A phenylalanine sits on a helix of RelE, a bacterial addiction module toxin, with leucines nearby and a run of lysines and arginines on the neighboring helix. This surface is the target for a 64-residue minibinder.

Target sequence: MPTWKVELIPEAQNDFSSLDGSVRKRVLKQLVKLEQNPNCGDPLGNKAGINLEGYFKLYADKKRIRIIYEEVVDIIKVIAIDKREDMEVYRIALKRILSMKQD

Starting binder: ERIIFPPNGPKLHGFEYRSEPGNPIHILTITFANGEQIPLDFDMNDPEDKRILELLLALLRARQ

Here is the predicted structure of the unmutated complex.
């Protein structure tokens, strides 16, 4: 295990910083798990017109938190960390992804 | 005890671990690439806190 693979894009860092302390620890536990086993998340696809193929989700805090991520070479790139149970987390993730790909 | 792990990766920049004798609250501070720091308190009397902190420190120490 050469280097810490998990990185948060700036928007995901803001998501993490906005969580309260107990929730942040529970999310950190899942990021450590993800570092040890990138396959522990569930693959995403095209859901309700929101295409996230190639991305994954991992639950934290008993499914109250969704961590949206992708694995790129030796990096696990976290796109979003969100408390919401509706489809809005997936719309937010897609928006961030499209912003990254503009250049 | 105070341990500073050098930065690895572009966004989750670095970690600082602090513990004091007799104090069950151990602090892991995460530093992001933009310089923002977030302290996380781990209670060593809480088995879940202890387990996750031990796993993280083992990973960080193995990379030095």
């Amino acid at each position: 295990m050469p280097t810490w693979k998990v990185e948060l894009i700036p928007e995901a860092q803001n998501d993490f910083s906005s969580l309260d302390g107990s929730v942040r620890k529970r999310v950190l536990k899942q990021l450590v798990k993800l570092e040890q086993n990138p396959n522990c998340g569930d693959p995403l696809g095209n859901k309700a017109g929101i295409n996230l193929e190639g991305y994954f989700k991992l639950y934290a805090d008993k499914k109250r938190i969704r961590i949206i991520y992708e694995e790129v070479v030796d990096i696990i790139k976290v796109i979003a960390i969100d408390k919401r149970e509706d489809m809005e987390v997936y719309r937010i993730a897609l928006k961030r992804i499209l912003s990254m790909k503009q250049d | 005890e105070r341990i500073i792990f050098p930065p690895n990766g572009p966004k989750l920049h670095g970690f600082e671990y602090r513990s004091e004798p007799g104090n069950p609250i151990h602090i892991l501070t995460i530093t992001f690439a933009n310089g923002e720091q977030i302290p996380l308190d781990f209670d060593m009397n809480d088995p879940e806190d202890k387990r996750i902190l031990e796993l993280l420190l083992a990973l960080l120490r193995a990379r030095q």

Every structure and outcome here is a model's prediction, not a laboratory measurement. Each candidate makes one or two swaps in the binder and is compared with the baseline, the best design so far. Swaps carry forward only when a candidate becomes the baseline.

## Candidate 1: positions 8 and 40

Do asparagine 8 to leucine and leucine 40 to tryptophan help or harm binding?

Prediction: They harm it badly. In the baseline, Asn8 touches the target's Thr3 and Leu40 lies against its Arg24 and Leu28. The candidate has no reliable placement. Tryptophan may be too bulky, though either swap could be responsible.

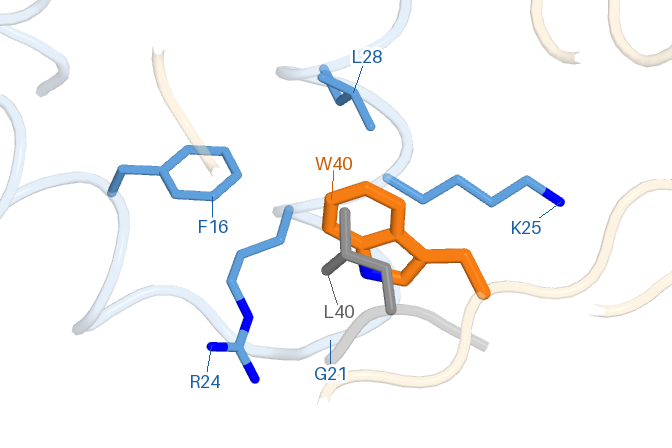
Leucine 40 to tryptophan near target Arg24 and Leu28, with the old side chain gray, the new orange and target residues blue. Each close-up shows one of several predicted models, with close polar atoms joined by dashes; only those that persist from model to model count as bonds in the text.

## Candidate 2: positions 42 and 52

After phenylalanine 42 to glutamate and isoleucine 52 to glutamine, does the binder attach better?

Prediction: No, far less well. Phe42 and Ile52 rest against target Lys25 and Lys29, respectively. Their replacements cannot be placed with confidence, but polar groups probably cover the lysines' hydrocarbon stems poorly.

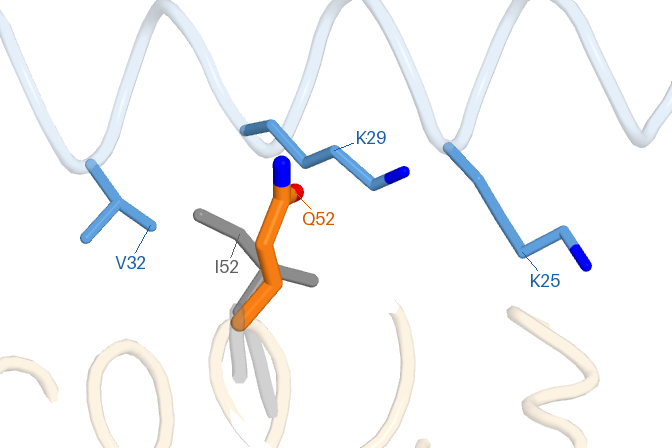
Isoleucine 52 to glutamine, overlaid on the earlier pose, near target Lys25 and Lys29.

## Candidate 3: position 36

Glutamate 36 to lysine makes a better binder: agree or disagree?

Prediction: Disagree; it's about equal. A hydrogen bond to target Ser17 gives way to one with Asn14, apparently an even trade despite the reversed charge.

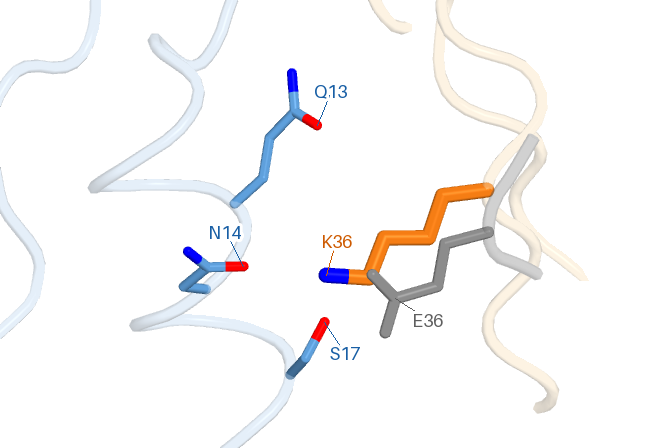
Glutamate 36 to lysine beside target Asn14 and Ser17.

## Candidate 4: positions 32 and 38

Do phenylalanine 32 to histidine and isoleucine 38 to glutamine hurt binding?

Prediction: Yes, they hurt. Both original strand residues touch target Phe16, and Phe32 also reaches target Leu8 and Gln13. No dependable pose emerges, but making this hydrophobic cover more polar is a plausible cause.

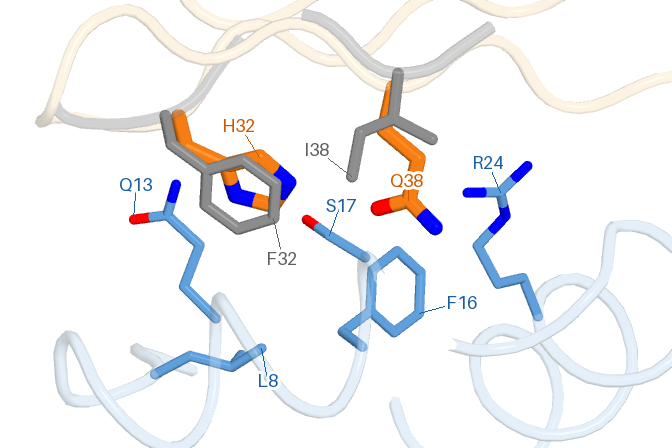
Phenylalanine 32 to histidine and isoleucine 38 to glutamine, overlaid on the earlier pose, around target Phe16.

## Candidate 5: positions 12 and 36

Do leucine 12 to glycine and glutamate 36 to arginine cost any binding?

Prediction: No, they gain binding, and this becomes the baseline. Arg36 hydrogen-bonds to both Asn14 and Ser17 of the target, where glutamate reaches only Ser17. In the loop, Gly12 gives up leucine's contact with target Trp4 and just grazes Val6.

The binder also shifts: its Asn8 bonds to target Glu35 and its His13 meets target Val6, while its Ile30 leaves target Phe16 and Leu28. Arginine's branched tip suits bridging two polar groups, but the gain could also come from the more flexible loop.

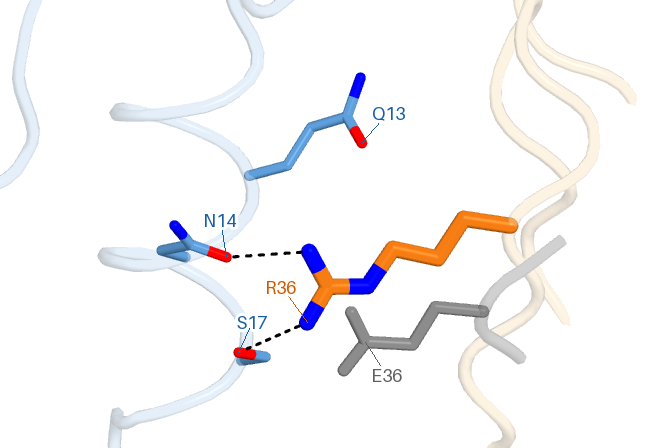
Glutamate 36 to arginine beside target Gln13, Asn14 and Ser17.

## Candidate 6: position 59

Does leucine 59 to methionine help or harm binding?

Prediction: Neither, really. Both side chains reach from the binder's helix to target Val32 and Gln36. An added backbone hydrogen bond with Gln36 makes no evident difference.

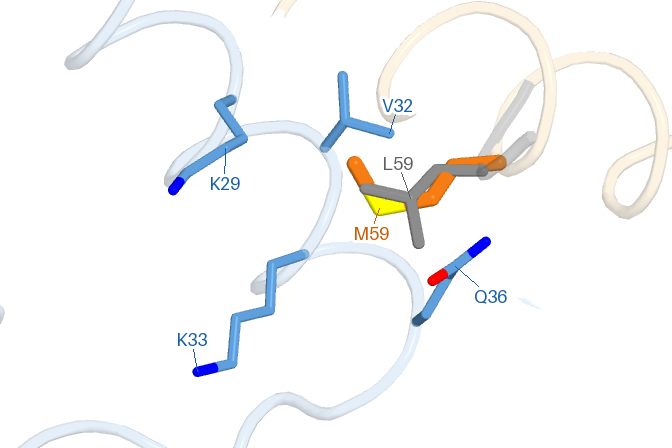
Leucine 59 to methionine near target Val32 and Gln36.

## Candidate 7: positions 60 and 63

With leucine 60 to aspartate and arginine 63 to phenylalanine, does the binder hold on better?

Prediction: No, much less well. Phenylalanine cannot reproduce Arg63's salt bridge to target Glu35. Leu60 has no consistent target contact, but aspartate there might repel that same glutamate. The new pose is too uncertain to confirm either idea.

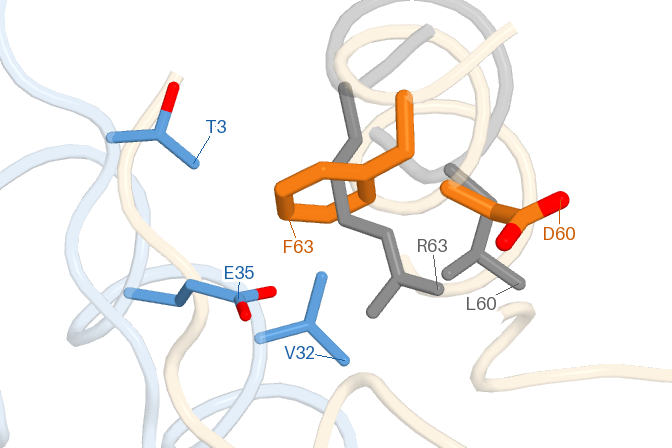
Leucine 60 to aspartate and arginine 63 to phenylalanine, overlaid on the earlier pose, near target Glu35.

## Candidate 8: positions 55 and 59

Leucine 55 to glutamate with leucine 59 to methionine improves the binder: agree or disagree?

Prediction: Agree, it binds better, and both swaps join the baseline. Glu55 keeps leucine's contact with target Lys29 and adds a salt bridge, while Met59 touches target Val32, Lys33 and Gln36. Since the methionine alone changes little, the glutamate probably makes the difference, alone or in partnership.

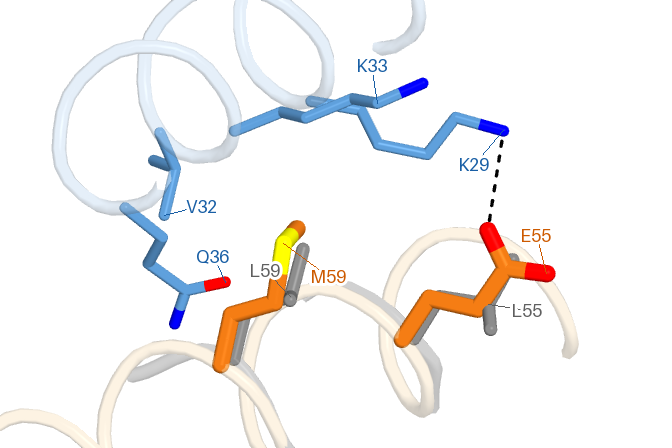
Leucine 55 to glutamate and leucine 59 to methionine along target Lys29, Val32 and Lys33.

## Candidate 9: positions 42 and 52

Do phenylalanine 42 to lysine and isoleucine 52 to glutamate hurt binding?

Prediction: Yes, severely. Both original residues now lean on target Lys25, and without them the binder finds no convincing placement. As in candidate 2, this lysine seems to want hydrophobic cover.

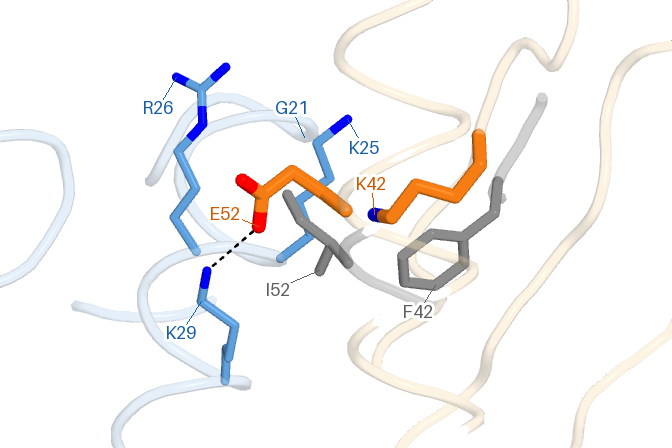
Phenylalanine 42 to lysine and isoleucine 52 to glutamate around target Lys25.

## Candidate 10: positions 8 and 55

Is there a cost to swapping asparagine 8 to glutamine and glutamate 55 to lysine?

Prediction: Yes, binding weakens. Gln8 loses the contact with target Thr3. Lys55 cannot form the salt bridge to target Lys29 and turns to Val32 and Gln36 instead. Either loss could matter.

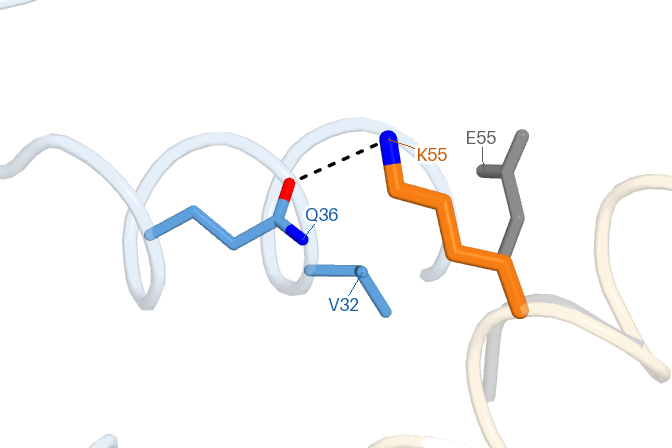
Glutamate 55 to lysine near target Val32 and Gln36, with the old binder overlaid on the new pose.

## Candidate 11: positions 52 and 56

Do isoleucine 52 to glutamine and leucine 56 to tryptophan help or harm?

Prediction: They harm binding greatly. Position 52 still touches target Lys25, and 56 still touches target Leu28, Lys29 and Val32, so those contacts don't explain it. Nearby, binder Asp49 and Glu55 lose their close fit against the lysines, hinting that the helix sits less snugly.

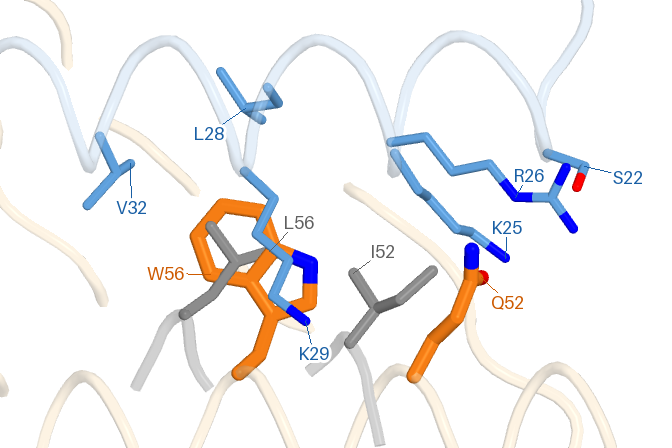
Isoleucine 52 to glutamine and leucine 56 to tryptophan facing target Lys25, Leu28, Lys29 and Val32.

## Candidate 12: position 11

Does the binder attach better after lysine 11 to glutamate?

Prediction: No, about as before. This loop residue loses its salt bridge to target Glu7, keeps touching Ile75 and picks up Lys5, so the bridge appears replaceable.

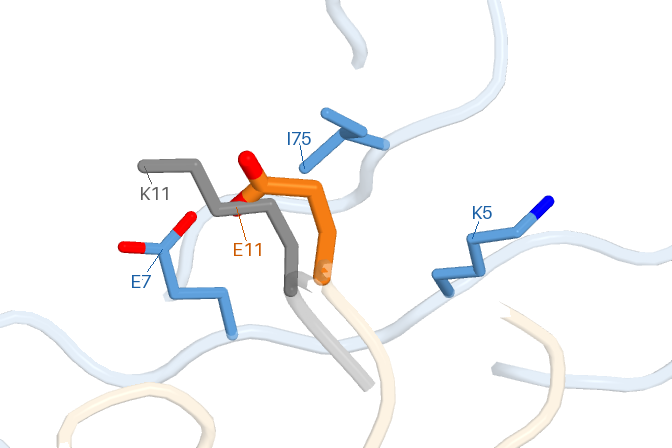
Lysine 11 to glutamate among target Lys5, Glu7 and Ile75.

## Candidate 13: positions 12 and 63

Glycine 12 to serine with arginine 63 to lysine gives a better binder: agree or disagree?

Prediction: Disagree; the two are roughly level. Gly12 only brushes the target, and serine makes no lasting contact. Lys63 preserves the salt bridge to target Glu35, suggesting that either positive side chain serves.

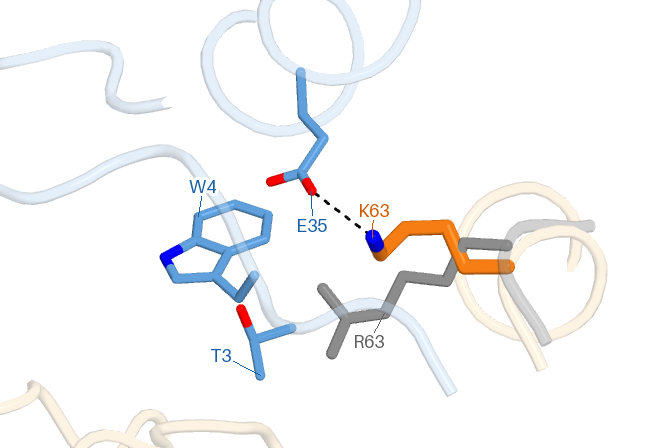
Arginine 63 to lysine near target Trp4 and Glu35.

## Candidate 14: position 13

Does histidine 13 to methionine hurt binding?

Prediction: No, it helps, and Met13 enters the baseline. Histidine touches target Val6 and hydrogen-bonds to its backbone. Methionine gives up that bond but reaches both Val6 and Leu31, so a flexible, nonpolar chain seems to suit this spot between the target's strand and helix. Elsewhere, binder Ile30 regains target Phe16 and Leu28, and binder Asn8 bonds to the backbone of target Trp4.

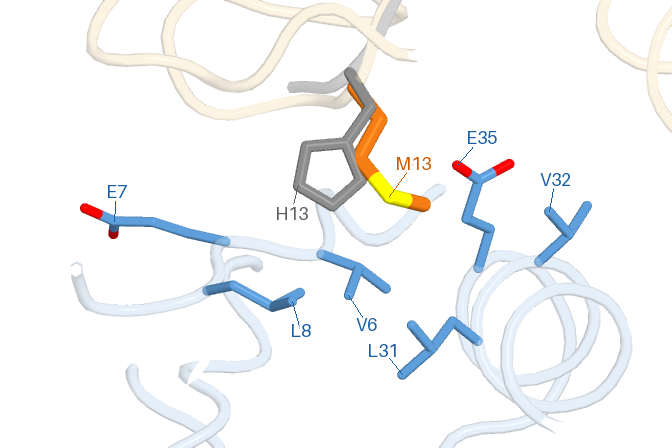
Histidine 13 to methionine near target Val6 and Leu31.

## Candidate 15: positions 13 and 32

Do methionine 13 to lysine and phenylalanine 32 to tyrosine cost us anything?

Prediction: Yes, a great deal of binding. Lys13 bonds to the target's Val6 backbone and pairs with its Glu35, but abandons the nonpolar contacts with Val6 and Leu31. Tyr32 loses target Phe16. The new polar links apparently cannot repay the lost hydrophobic fit.

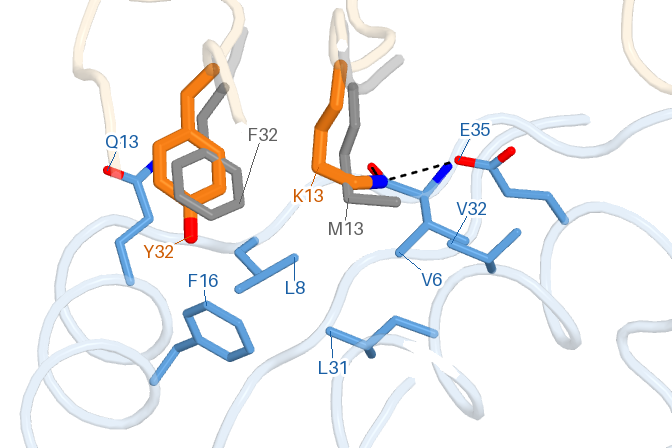
Methionine 13 to lysine and phenylalanine 32 to tyrosine with target Val6, Phe16, Leu31 and Glu35.

## Candidate 16: positions 13 and 30

Do methionine 13 to valine and isoleucine 30 to threonine help or harm binding?

Prediction: They harm it heavily. Val13 no longer reaches target Leu31 and scarcely meets Val6, while Thr30 loses target Phe16 and only skims Leu28. Both side chains are smaller and probably leave gaps.

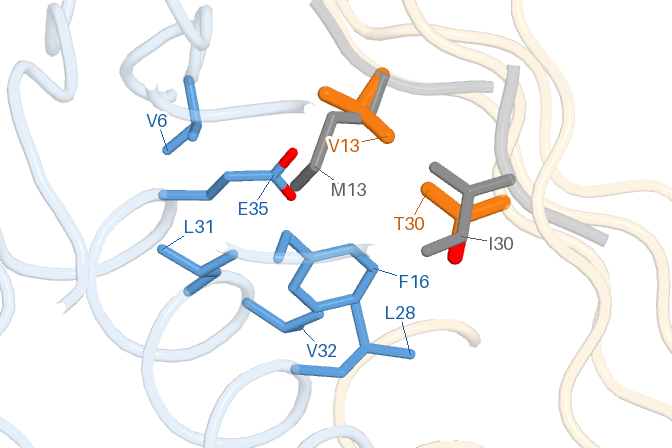
Methionine 13 to valine and isoleucine 30 to threonine with target Val6, Phe16, Leu28 and Leu31.

## Candidate 17: positions 32 and 40

After phenylalanine 32 to tyrosine and leucine 40 to arginine, is attachment any better?

Prediction: No, it is far weaker. Tyr32 again loses target Phe16. Leu40 touches target Phe16, Arg24 and Lys25, whereas Arg40 keeps only Arg24, bringing two positive charges together. Tyrosine is never tried alone, so its share of the damage is unclear.

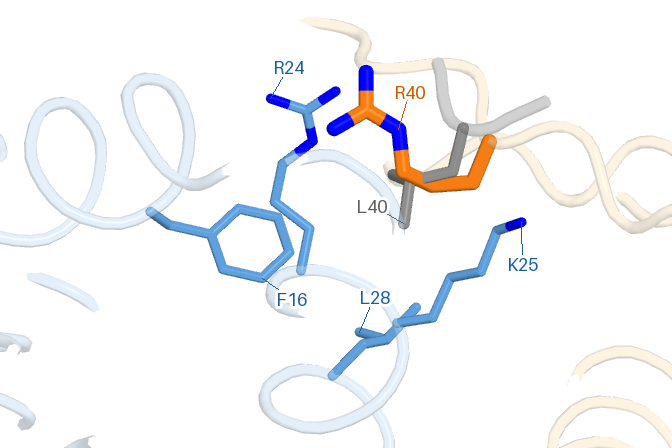
Leucine 40 to arginine near target Phe16, Arg24 and Lys25.

## Candidate 18: positions 32 and 48

Phenylalanine 32 to proline with glutamate 48 to arginine beats the baseline: agree or disagree?

Prediction: Disagree; it binds worse. Proline, generally awkward in a strand, keeps target Gln13 but loses Leu8 and Phe16. Arg48 replaces a salt bridge to target Arg26 with a likely repulsion. Both may contribute.

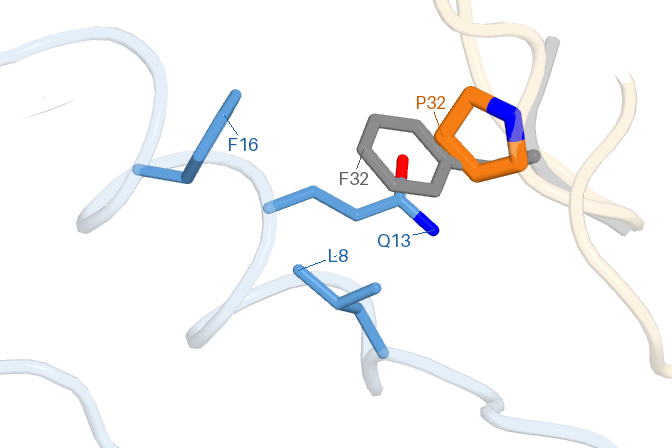
Phenylalanine 32 to proline beside target Leu8, Gln13 and Phe16.

## Candidate 19: positions 55 and 60

Do glutamate 55 to arginine and leucine 60 to lysine cost any binding?

Prediction: No cost; binding holds. Arg55 forfeits the salt bridge to target Lys29, while Lys60 forms one with target Glu35, where leucine merely grazes Val32. One bridge may offset the other.

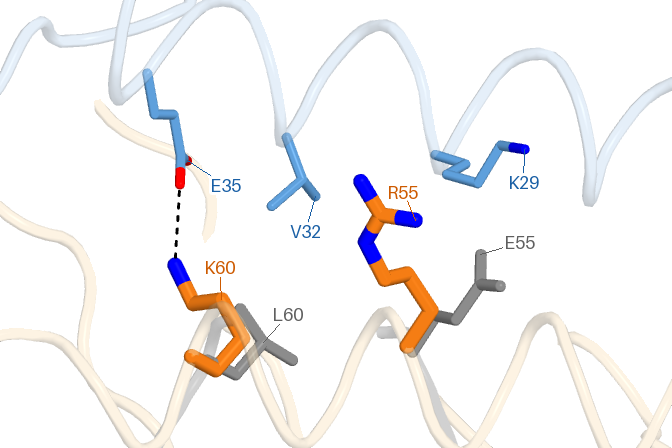
Glutamate 55 to arginine and leucine 60 to lysine near target Lys29 and Glu35.

## What this target wants

The best design is candidate 14, predicted to bind far better than the start. It carries leucine 12 to glycine, histidine 13 to methionine, glutamate 36 to arginine, leucine 55 to glutamate and leucine 59 to methionine.

Final binder: ERIIFPPNGPKGMGFEYRSEPGNPIHILTITFANGRQIPLDFDMNDPEDKRILEELLAMLRARQ

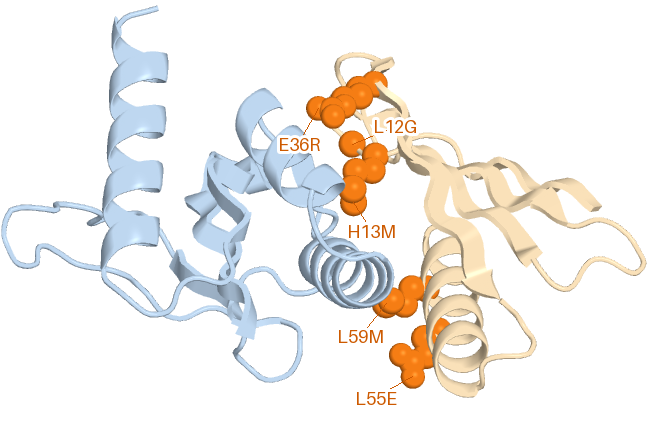
The final complex, with the target pale blue, the binder pale orange and side chains that differ from the start as orange spheres.

The predictions favor a hydrophobic center. Binder Ile30, Phe32, Ile38 and Leu40 surround target Phe16, and a long nonpolar chain at binder position 13 spans target Val6 and Leu31. Binder Phe42 and Ile52 cover target Lys25, while binder Leu56 and Met59 meet target Val32.

Around that center they favor complementary polar groups: binder Arg36 for target Asn14 and Ser17, acids at 48, 49 and 55 for target Arg26, Lys25 and Lys29, and arginine or lysine at 63 for target Glu35. This rim has some give, since position 11 accepts either charge and reversing 55 is tolerated alongside lysine at 60.

The warnings come from paired swaps, so blame on any one position is tentative. The predictions disfavor shrinking the central side chains or making them polar, tryptophan at 40 or 56, and like charges beside the target's arginines.